# Reading a Minibinder Interface on a Kinase Inhibitor, Mutation by Mutation

The target is a kinase inhibitor, and the sequence shown may be only one domain of it. The binder is a 77-residue helical minibinder.

Target sequence: MANDPLWRLPEVPSFSLTSTDFTDGGELPTSARGSDVGGEDRSPALAWTGAPEGTQSYVLTVYDPDAPTGSGFWHWSLTDIPASATELPAGAGTDDALLPAEALRRRNEFGTDTFLGAAPPAGHGAHRYVFTLSALDVPVLEAPADATPAVVGFVLREHILGRAQLTGTQETPAA

Starting binder sequence: SAEEKLQYVERFVNLVEGVEDLEEARRIFEENRDEVYEMLRKFGPEMAQRAEAYMAYRGISAAAIRAFLDLARELSQ

Co-folded model of the target and the binder:
């Protein structure tokens, strides 16, 4: 089994997460690359359907399990997305006007609170960028203000009703 | 700002990308000492650990990361 970030997580119903900017297993748009490597640090558009009954909020994370850190790299962490939301427009990772007012930006692996663009090292082949949307039975996730994505993932496990995943790829060619 | 923090660390990544030799990396960071100092002054010493994580993600060599951290430690005293 390839490195599966869900292996030890609760089994819950799945639902649909899609993007108009890439297909599951397909290449992320160039705009989602880091600005210093030819991109715009721009989060892709996301839409979802089929969340479980009783959903009161969502958590969104973006995780690169292929990062050469020994523990992956978290590009984006967003909690308290309201149950009424069915999408996030492209660019929501940095532009507050594009987020629901309730949504709370959480710490990414760099320690900032925005979407970090994909910048996999040259010559590694494709890295995976796993977008995970967790539907929760609470309207607000009680976690420390400075919670890391791992802490967010740990705390949400007692509240999760369903999970949706969408995986994109990015590669920096060898020189 | 988040953008400014990232810009500093991206610059450091670009300075040492592909550098495997510890002494070469030390010279490069010493030549850019003022920028490392300014990042630490603006954002605090914990910024060194965040920069380390990002450099690792970007595939920067252990030697170059060590050179950076040694300088950051020196500048924080």
């Amino acid at each position: 089994m390839a490195n599966d970030p869900l292996w030890r997580l609760p089994e819950v119903p799945s639902f649909s997460l899609t993007s108009t900017d890439f297909t599951d297993g397909g290449e992320l748009p160039t705009s989602a690359r880091g600005s210093d490597v030819g991109g715009e640090d721009r989060s892709p558009a996301l839409a979802w359907t089929g969340a479980p009954e009783g959903t009161q909020s969502y958590v969104l994370t973006v995780y690169d399990p292929d990062a050469p850190t020994g523990s992956g790299f978290w590009h984006w962490s967003l909690t308290d997305i309201p149950a009424s939301a069915t999408e996030l427009p492209a660019g929501a990772g940095t532009d507050d006007a594009l987020l629901p007012a309730e949504a709370l930006r959480r710490r990414n692996e760099f320690g900032t609170d925005t979407f970090l663009g994909a910048a996999p090292p040259a010559g590694h082949g494709a890295h995976r960028y796993v977008f995970t949307l967790s539907a929760l039975d609470v309207p607000v996730l009680e976690a420390p203000a400075d919670a890391t994505p791992a802490v967010v993932g740990f705390v949400l496990r007692e509240h999760i009703l369903g999970r949706a995943q969408l995986t994109g790829t990015q590669e920096t060619p060898a020189a | 700002s988040a953008e400014e923090k990232l810009q500093y660390v991206e610059r450091f990544v670009n300075l040492v990308e592909g550098v495997e030799d510890l002494e070469e990396a030390r010279r490069i960071f010493e030549e850019n000492r003022d920028e490392v100092y300014e990042m630490l002054r603006k954002f605090g010493p914990e910024m060194a650990q965040r920069a380390e994580a990002y450099m690792a993600y970007r595939g920067i060599s252990a030697a170059a990361i060590r050179a950076f951290l040694d300088l950051a430690r020196e500048l924080s005293q």

Every structure and every binding outcome described here is computed, not measured in a laboratory.

The target site combines strand residues, including F73, H75 and Y129, with loops that contribute S35, D36, D41, A67, E109, F110, T112, L116 and A119. The binder meets it with helices 1 and 3. From helix 1, binder residues K5, L6 and V9 lie against target F110, L6 also touches L116, A2 touches T112, and E10 sits near the acidic D36 and D41. From helix 3, M47, R50 and Y54 also reach F110, and Y54 touches F73. Further along, Y57 contacts A67, F73, H75 and A119 and hydrogen-bonds to H75, Y129 and the backbone of A119, while R58 forms a salt bridge with D36.

Each trial changes the best design so far, called the baseline.

## Trial 1: R50D

What happens when binder R50, on helix 3, becomes aspartate?

Prediction: R50D comes out far ahead of the starting design. The arginine lies against target F110 and G111 with its positive charge close to another, target R107. The aspartate keeps the F110 contact and forms a salt bridge with R107, and nearby K5 gains a hydrogen bond to the backbone of F110. A likely reason is that a clash of like charges is removed. D50 joins the baseline.

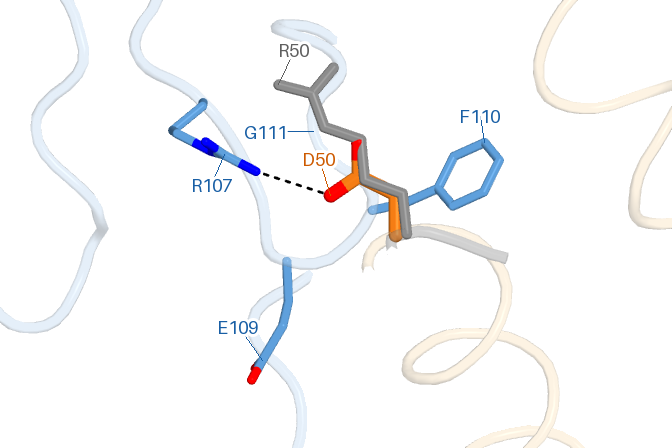
Close-up of R50D with target residues R107, E109, F110 and G111; the old side chain is gray, the new one orange and the target's residues blue. Here and below, any dashes link polar atoms that lie close in one sampled model; a bond that most other predictions lack is treated as absent in the text.

## Trial 2: Y57K

Can a lysine stand in for binder Y57 on helix 3?

Prediction: the modelled interface deteriorates badly. Y57 touches target A67, F73, H75 and A119 and hydrogen-bonds to H75, Y129 and the backbone of A119. With K57, the model no longer settles on a reliable placement, so no replacement contacts can be read. Lysine is long enough to reach out, but it has no aromatic ring, which probably matters beside F73 and H75. The baseline keeps Y57.

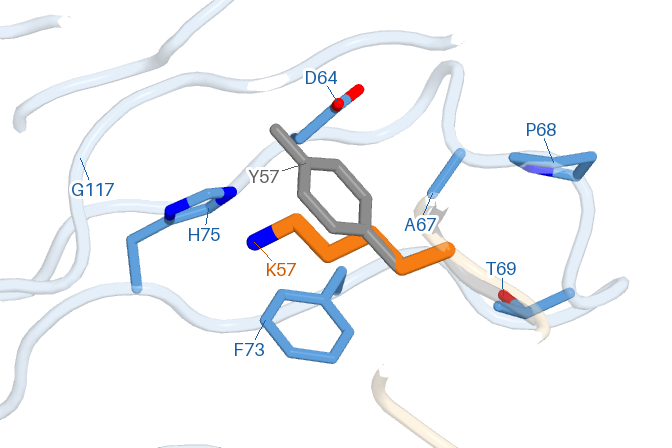
Close-up of Y57K, laid onto the earlier design's pose, with target residues including A67, F73 and H75.

## Trial 3: Y57F

What if Y57 becomes phenylalanine, which keeps the ring and drops only the hydroxyl?

Prediction: Y57F is strongly harmful. The tyrosine combines its packing against A67, F73, H75 and A119 with hydrogen bonds to H75, Y129 and the A119 backbone. Phenylalanine could in principle keep the packing, yet the model finds no trustworthy pose for it. Since the hydroxyl is the only group removed, its polar role appears important here. The baseline is unchanged.

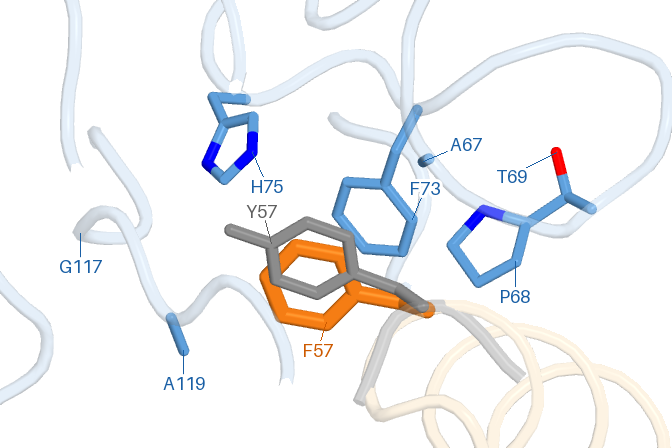
Close-up of Y57F with target residues including A67, F73, H75 and A119.

## Trial 4: L6V

On helix 1, how does binder L6 fare as the slightly smaller valine?

Prediction: binding is much weaker in the model. Leucine and valine both touch target F110 and L116, so the list of partners at this position stays the same. What disappears is the neighbouring K5 hydrogen bond to the F110 backbone. Valine is shorter, and probably fills the space beside these two hydrophobic residues less well. L6 stays in the baseline.

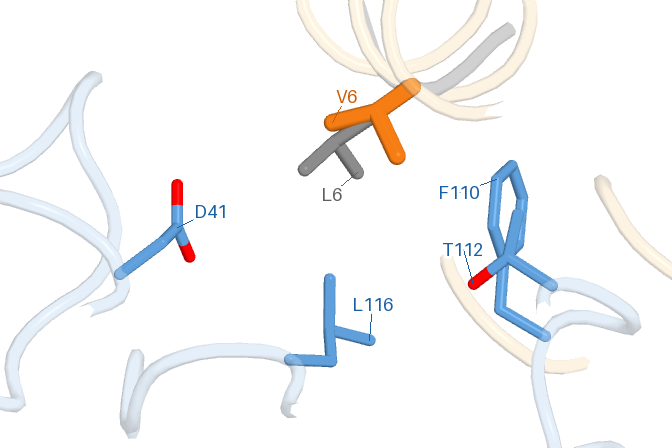
Close-up of L6V with target residues D41, F110, T112 and L116.

## Trial 5: Y54T

Does binder Y54, on helix 3, tolerate replacement by threonine?

Prediction: the mutant falls far behind the baseline. Y54 lies against two aromatic target residues, F73 and F110. After the change there is no dependable pose from which to read contacts. Threonine is much smaller and has no ring, so it probably cannot cover the same aromatic surface. The baseline retains Y54.

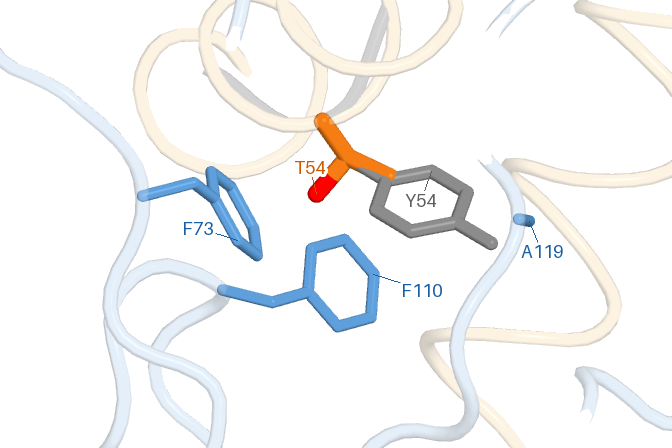
Close-up of Y54T, laid onto the earlier design's pose, with target residues F73, F110 and A119.

## Trial 6: A53K

Next to Y54 sits binder A53, a small residue. What does a lysine do there?

Prediction: A53K is helpful. The alanine makes only marginal contact with target F73 and E109, whereas the lysine lies firmly against E109. Opposite charges offer a plausible reason: a positive side chain now sits beside an acidic one. K53 enters the baseline.

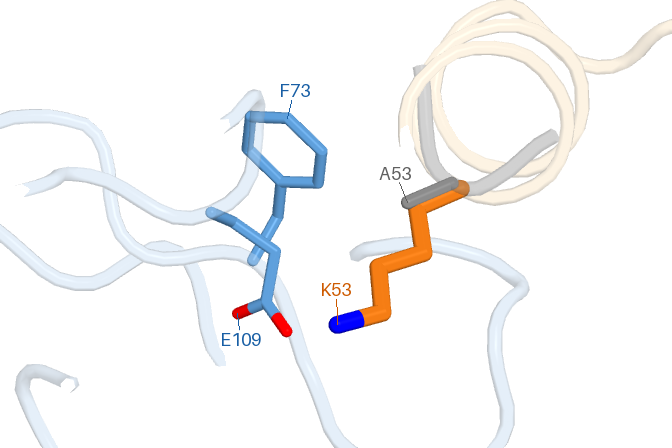
Close-up of A53K with target residues F73 and E109.

## Trial 7: Y57M

With K53 in place, can Y57 become methionine, a flexible hydrophobic residue?

Prediction: the modelled interface is severely damaged. The tyrosine's contacts with A67, F73, H75 and A119, and its hydrogen bonds to H75, Y129 and the A119 backbone, give way to a model without a credible pose. Methionine is hydrophobic, but it has neither the ring nor the hydroxyl, a likely reason for the loss. The baseline does not move.

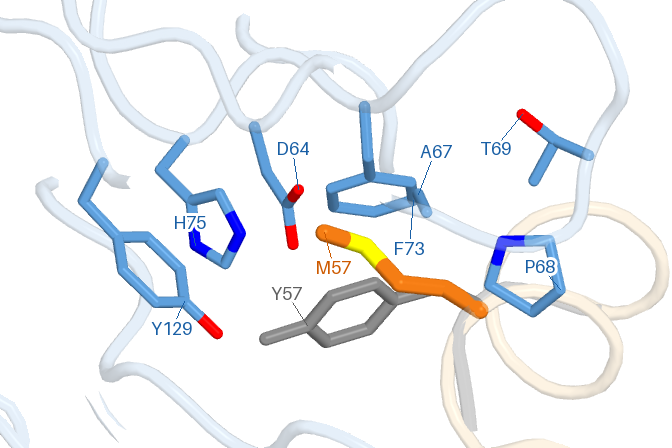
Close-up of Y57M, laid onto the earlier design's pose, with target residues including A67, F73, H75 and Y129.

## Trial 8: Y57V

And if the residue at 57 is valine, compact and hydrophobic?

Prediction: this too is far behind. The same network around target F73, H75, A119 and Y129 is at stake, and again the model offers no pose worth trusting. Valine is smaller than tyrosine and cannot make its side-chain hydrogen bonds, so it probably leaves both space and polar partners unsatisfied. Y57 remains.

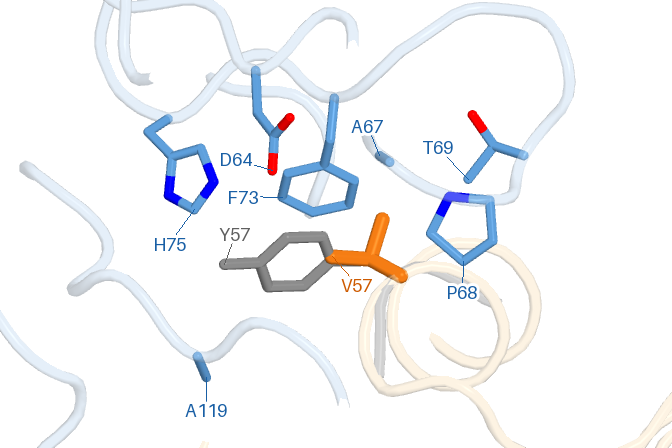
Close-up of Y57V, laid onto the earlier design's pose, with target residues including A67, F73, H75 and A119.

## Trial 9: A2L

Near the start of helix 1, what does a larger hydrophobic residue do in place of binder A2?

Prediction: A2L is very harmful. This happens even though contacts increase: alanine touches only target T112, while leucine reaches D41, F110, T112 and L116, and K5 also comes to lie on T112. The contact list does not explain the drop; crowding by the bulkier side chain is one possibility. The baseline keeps A2.

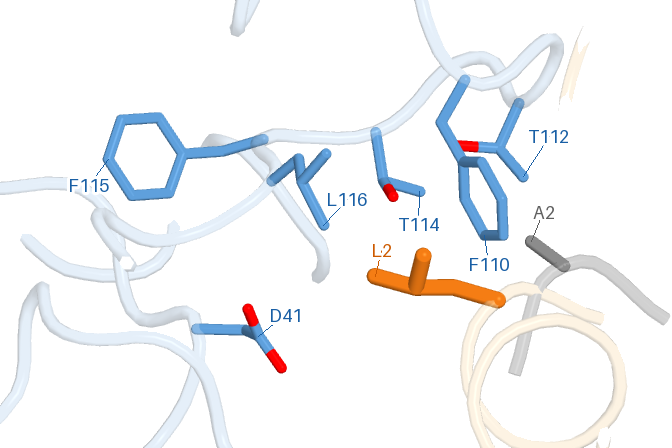
Close-up of A2L with target residues including D41, F110, T112 and L116.

## Trial 10: E3R/D50G

Two mutations arrive together: E3R on helix 1 and D50G on helix 3. What is their joint effect?

Prediction: the pair comes out ahead. Position 3 has no steady target contact before or after. At position 50, the salt bridge with target R107 is lost and glycine only grazes F110. K5 gives up its hydrogen bond to the F110 backbone but gains contact with T112. These contacts do not account for the gain, and neither mutation can be credited alone. R3 and G50 both join the baseline.

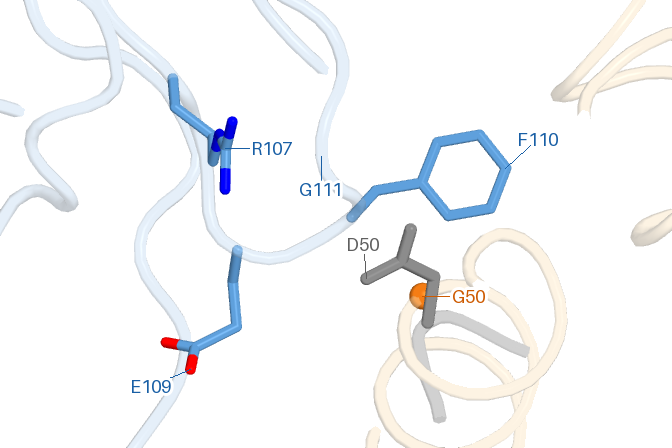
Close-up of D50G with target residues R107, E109, F110 and G111.

## Trial 11: N14K

Further along helix 1, does a lysine at binder N14 change anything?

Prediction: N14K is harmless, leaving the design about level with the baseline. Asparagine makes only a passing contact with target D36, while lysine lies against it. The charges are opposite, but the added contact brings no clear predicted benefit, perhaps because it is weak. The baseline stays as it was.

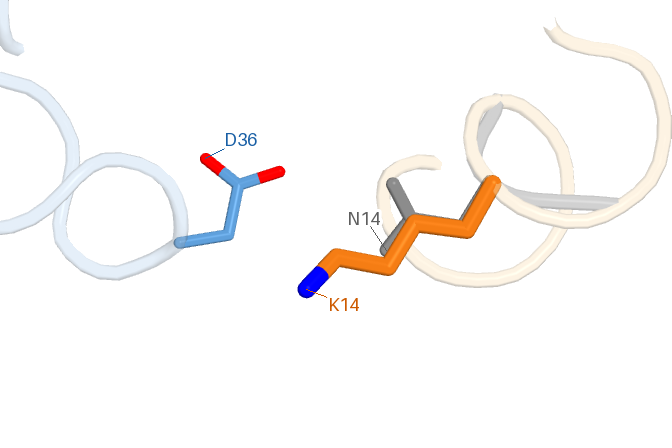
Close-up of N14K with target residue D36.

## Trial 12: L6N

What if L6 becomes asparagine, similar in size to leucine but polar?

Prediction: binding is much weaker in the model. Leucine touches both F110 and L116 on the target; asparagine keeps F110 and loses L116. A polar side chain is probably a poor match for these hydrophobic neighbours. L6 holds its place in the baseline.

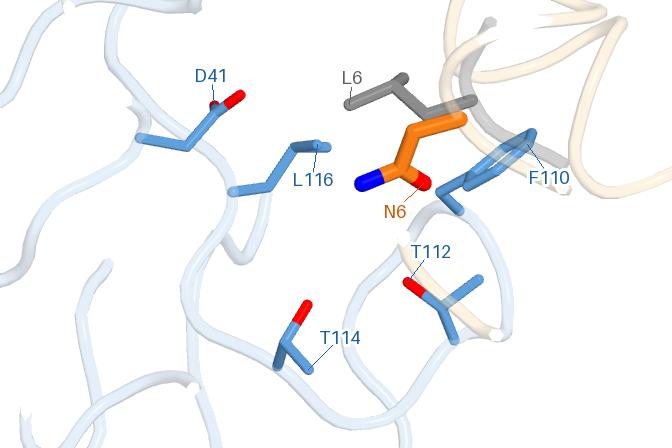
Close-up of L6N with target residues including D41, F110, T112 and L116.

## Trial 13: E10N/N14K

Here two helix 1 mutations combine: E10N and N14K. Does removing the negative charge at position 10 help?

Prediction: there is no clear difference from the baseline. E10 lies against target D36, with D41 also close by and of like charge. N10 keeps the D36 contact without the charge, while K14 finds no steady partner. Any relief of repulsion seems too small to show, though the pairing prevents a separate verdict on E10N. The baseline carries on unchanged.

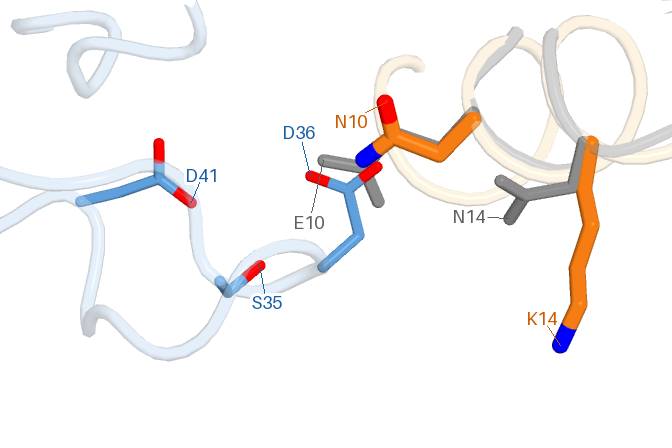
Close-up of E10N/N14K with target residues S35, D36 and D41.

## Trial 14: K5R/E10W

Now K5R and E10W are made together on helix 1. What do a different positive residue and a large aromatic one do?

Prediction: the pair is harmful, though not drastically so. R5 keeps K5's contacts with target F110 and T112, W10 still lies against D36, and binder R3 gains a hydrogen bond to S35. Nothing in these contacts explains the decline, and the two mutations cannot be separated. Neither is carried forward.

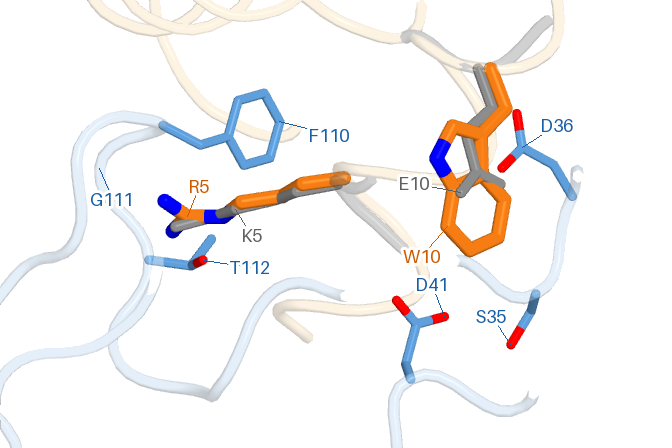
Close-up of K5R/E10W with target residues including S35, D36, F110 and T112.

## Trial 15: E17L

Does it matter if binder E17, in the loop after helix 1, becomes leucine?

Prediction: E17L leaves the outcome essentially where it was. Neither side chain makes steady contact with the target. N14 picks up a hydrogen bond to D36, without a clear gain. The likely reason is simply that position 17 lies away from the contact surface. The baseline still has E17.

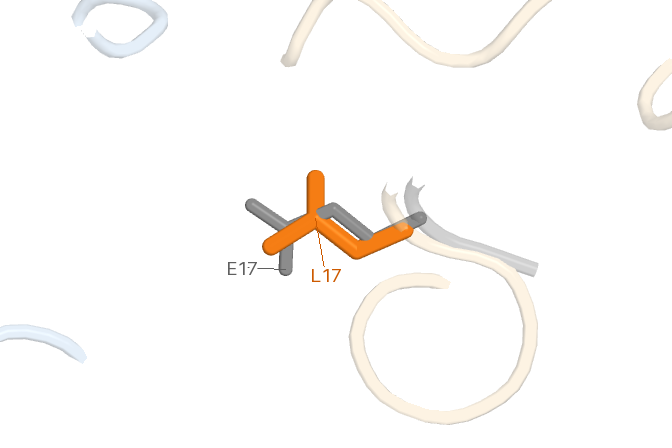
Close-up of E17L, with no target residue close enough to be drawn.

## Trial 16: Y54I

Could isoleucine, hydrophobic but not aromatic, replace Y54?

Prediction: Y54I falls far behind. Tyrosine's contacts with target F73 and F110 are replaced by a model with no reliable pose. Isoleucine is hydrophobic, so hydrophobicity alone does not seem enough; the missing aromatic ring is a plausible cause. Y54 stays.

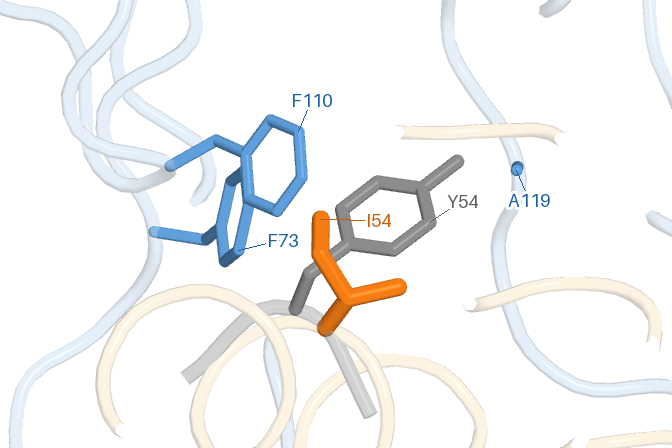
Close-up of Y54I with target residues F73, F110 and A119.

## The final design and what this target wants

The best design carries E3R, R50G and A53K relative to the start, and is predicted to be far better than it.

Final binder sequence: SAREKLQYVERFVNLVEGVEDLEEARRIFEENRDEVYEMLRKFGPEMAQGAEKYMAYRGISAAAIRAFLDLARELSQ

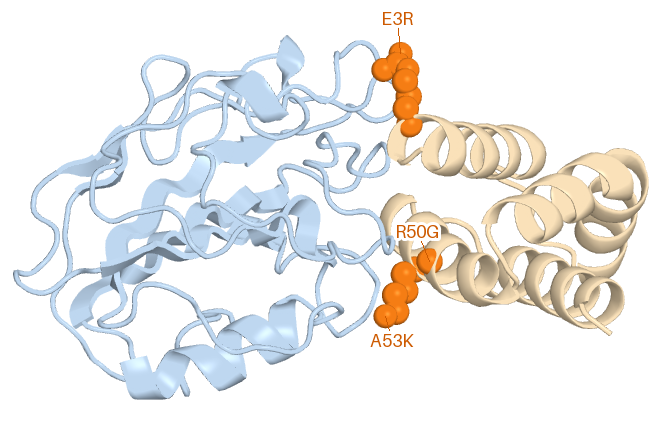
The whole final complex, with the target pale blue, the binder pale orange and the side chains that differ from the start shown as orange spheres.

The predictions favor a tyrosine at position 57 above all. Lysine, phenylalanine, methionine and valine all fail there, which suggests that ring and hydroxyl are needed together among F73, H75, A119 and Y129. Position 54 also favors tyrosine against F73 and F110, since threonine and isoleucine both fail.

On helix 1, position 6 favors leucine beside F110 and L116: valine is probably too small and asparagine too polar. Position 2 favors a small residue, as leucine does badly there despite its extra contacts.

Charge matters at the edge. Lysine at 53 suits E109, and the final model shows a salt bridge between them. Arginine at 50 is best avoided near R107. Aspartate is a large improvement there, while glycine does better still only alongside E3R, so the credit remains shared.

Positions 14 and 17 look tolerant of the changes tried. At position 10, asparagine is neutral alongside N14K, and tryptophan appears only in a harmful pair with K5R, so its own effect is unknown. More contacts do not guarantee a better prediction; the kind of side chain and its fit seem to count for more.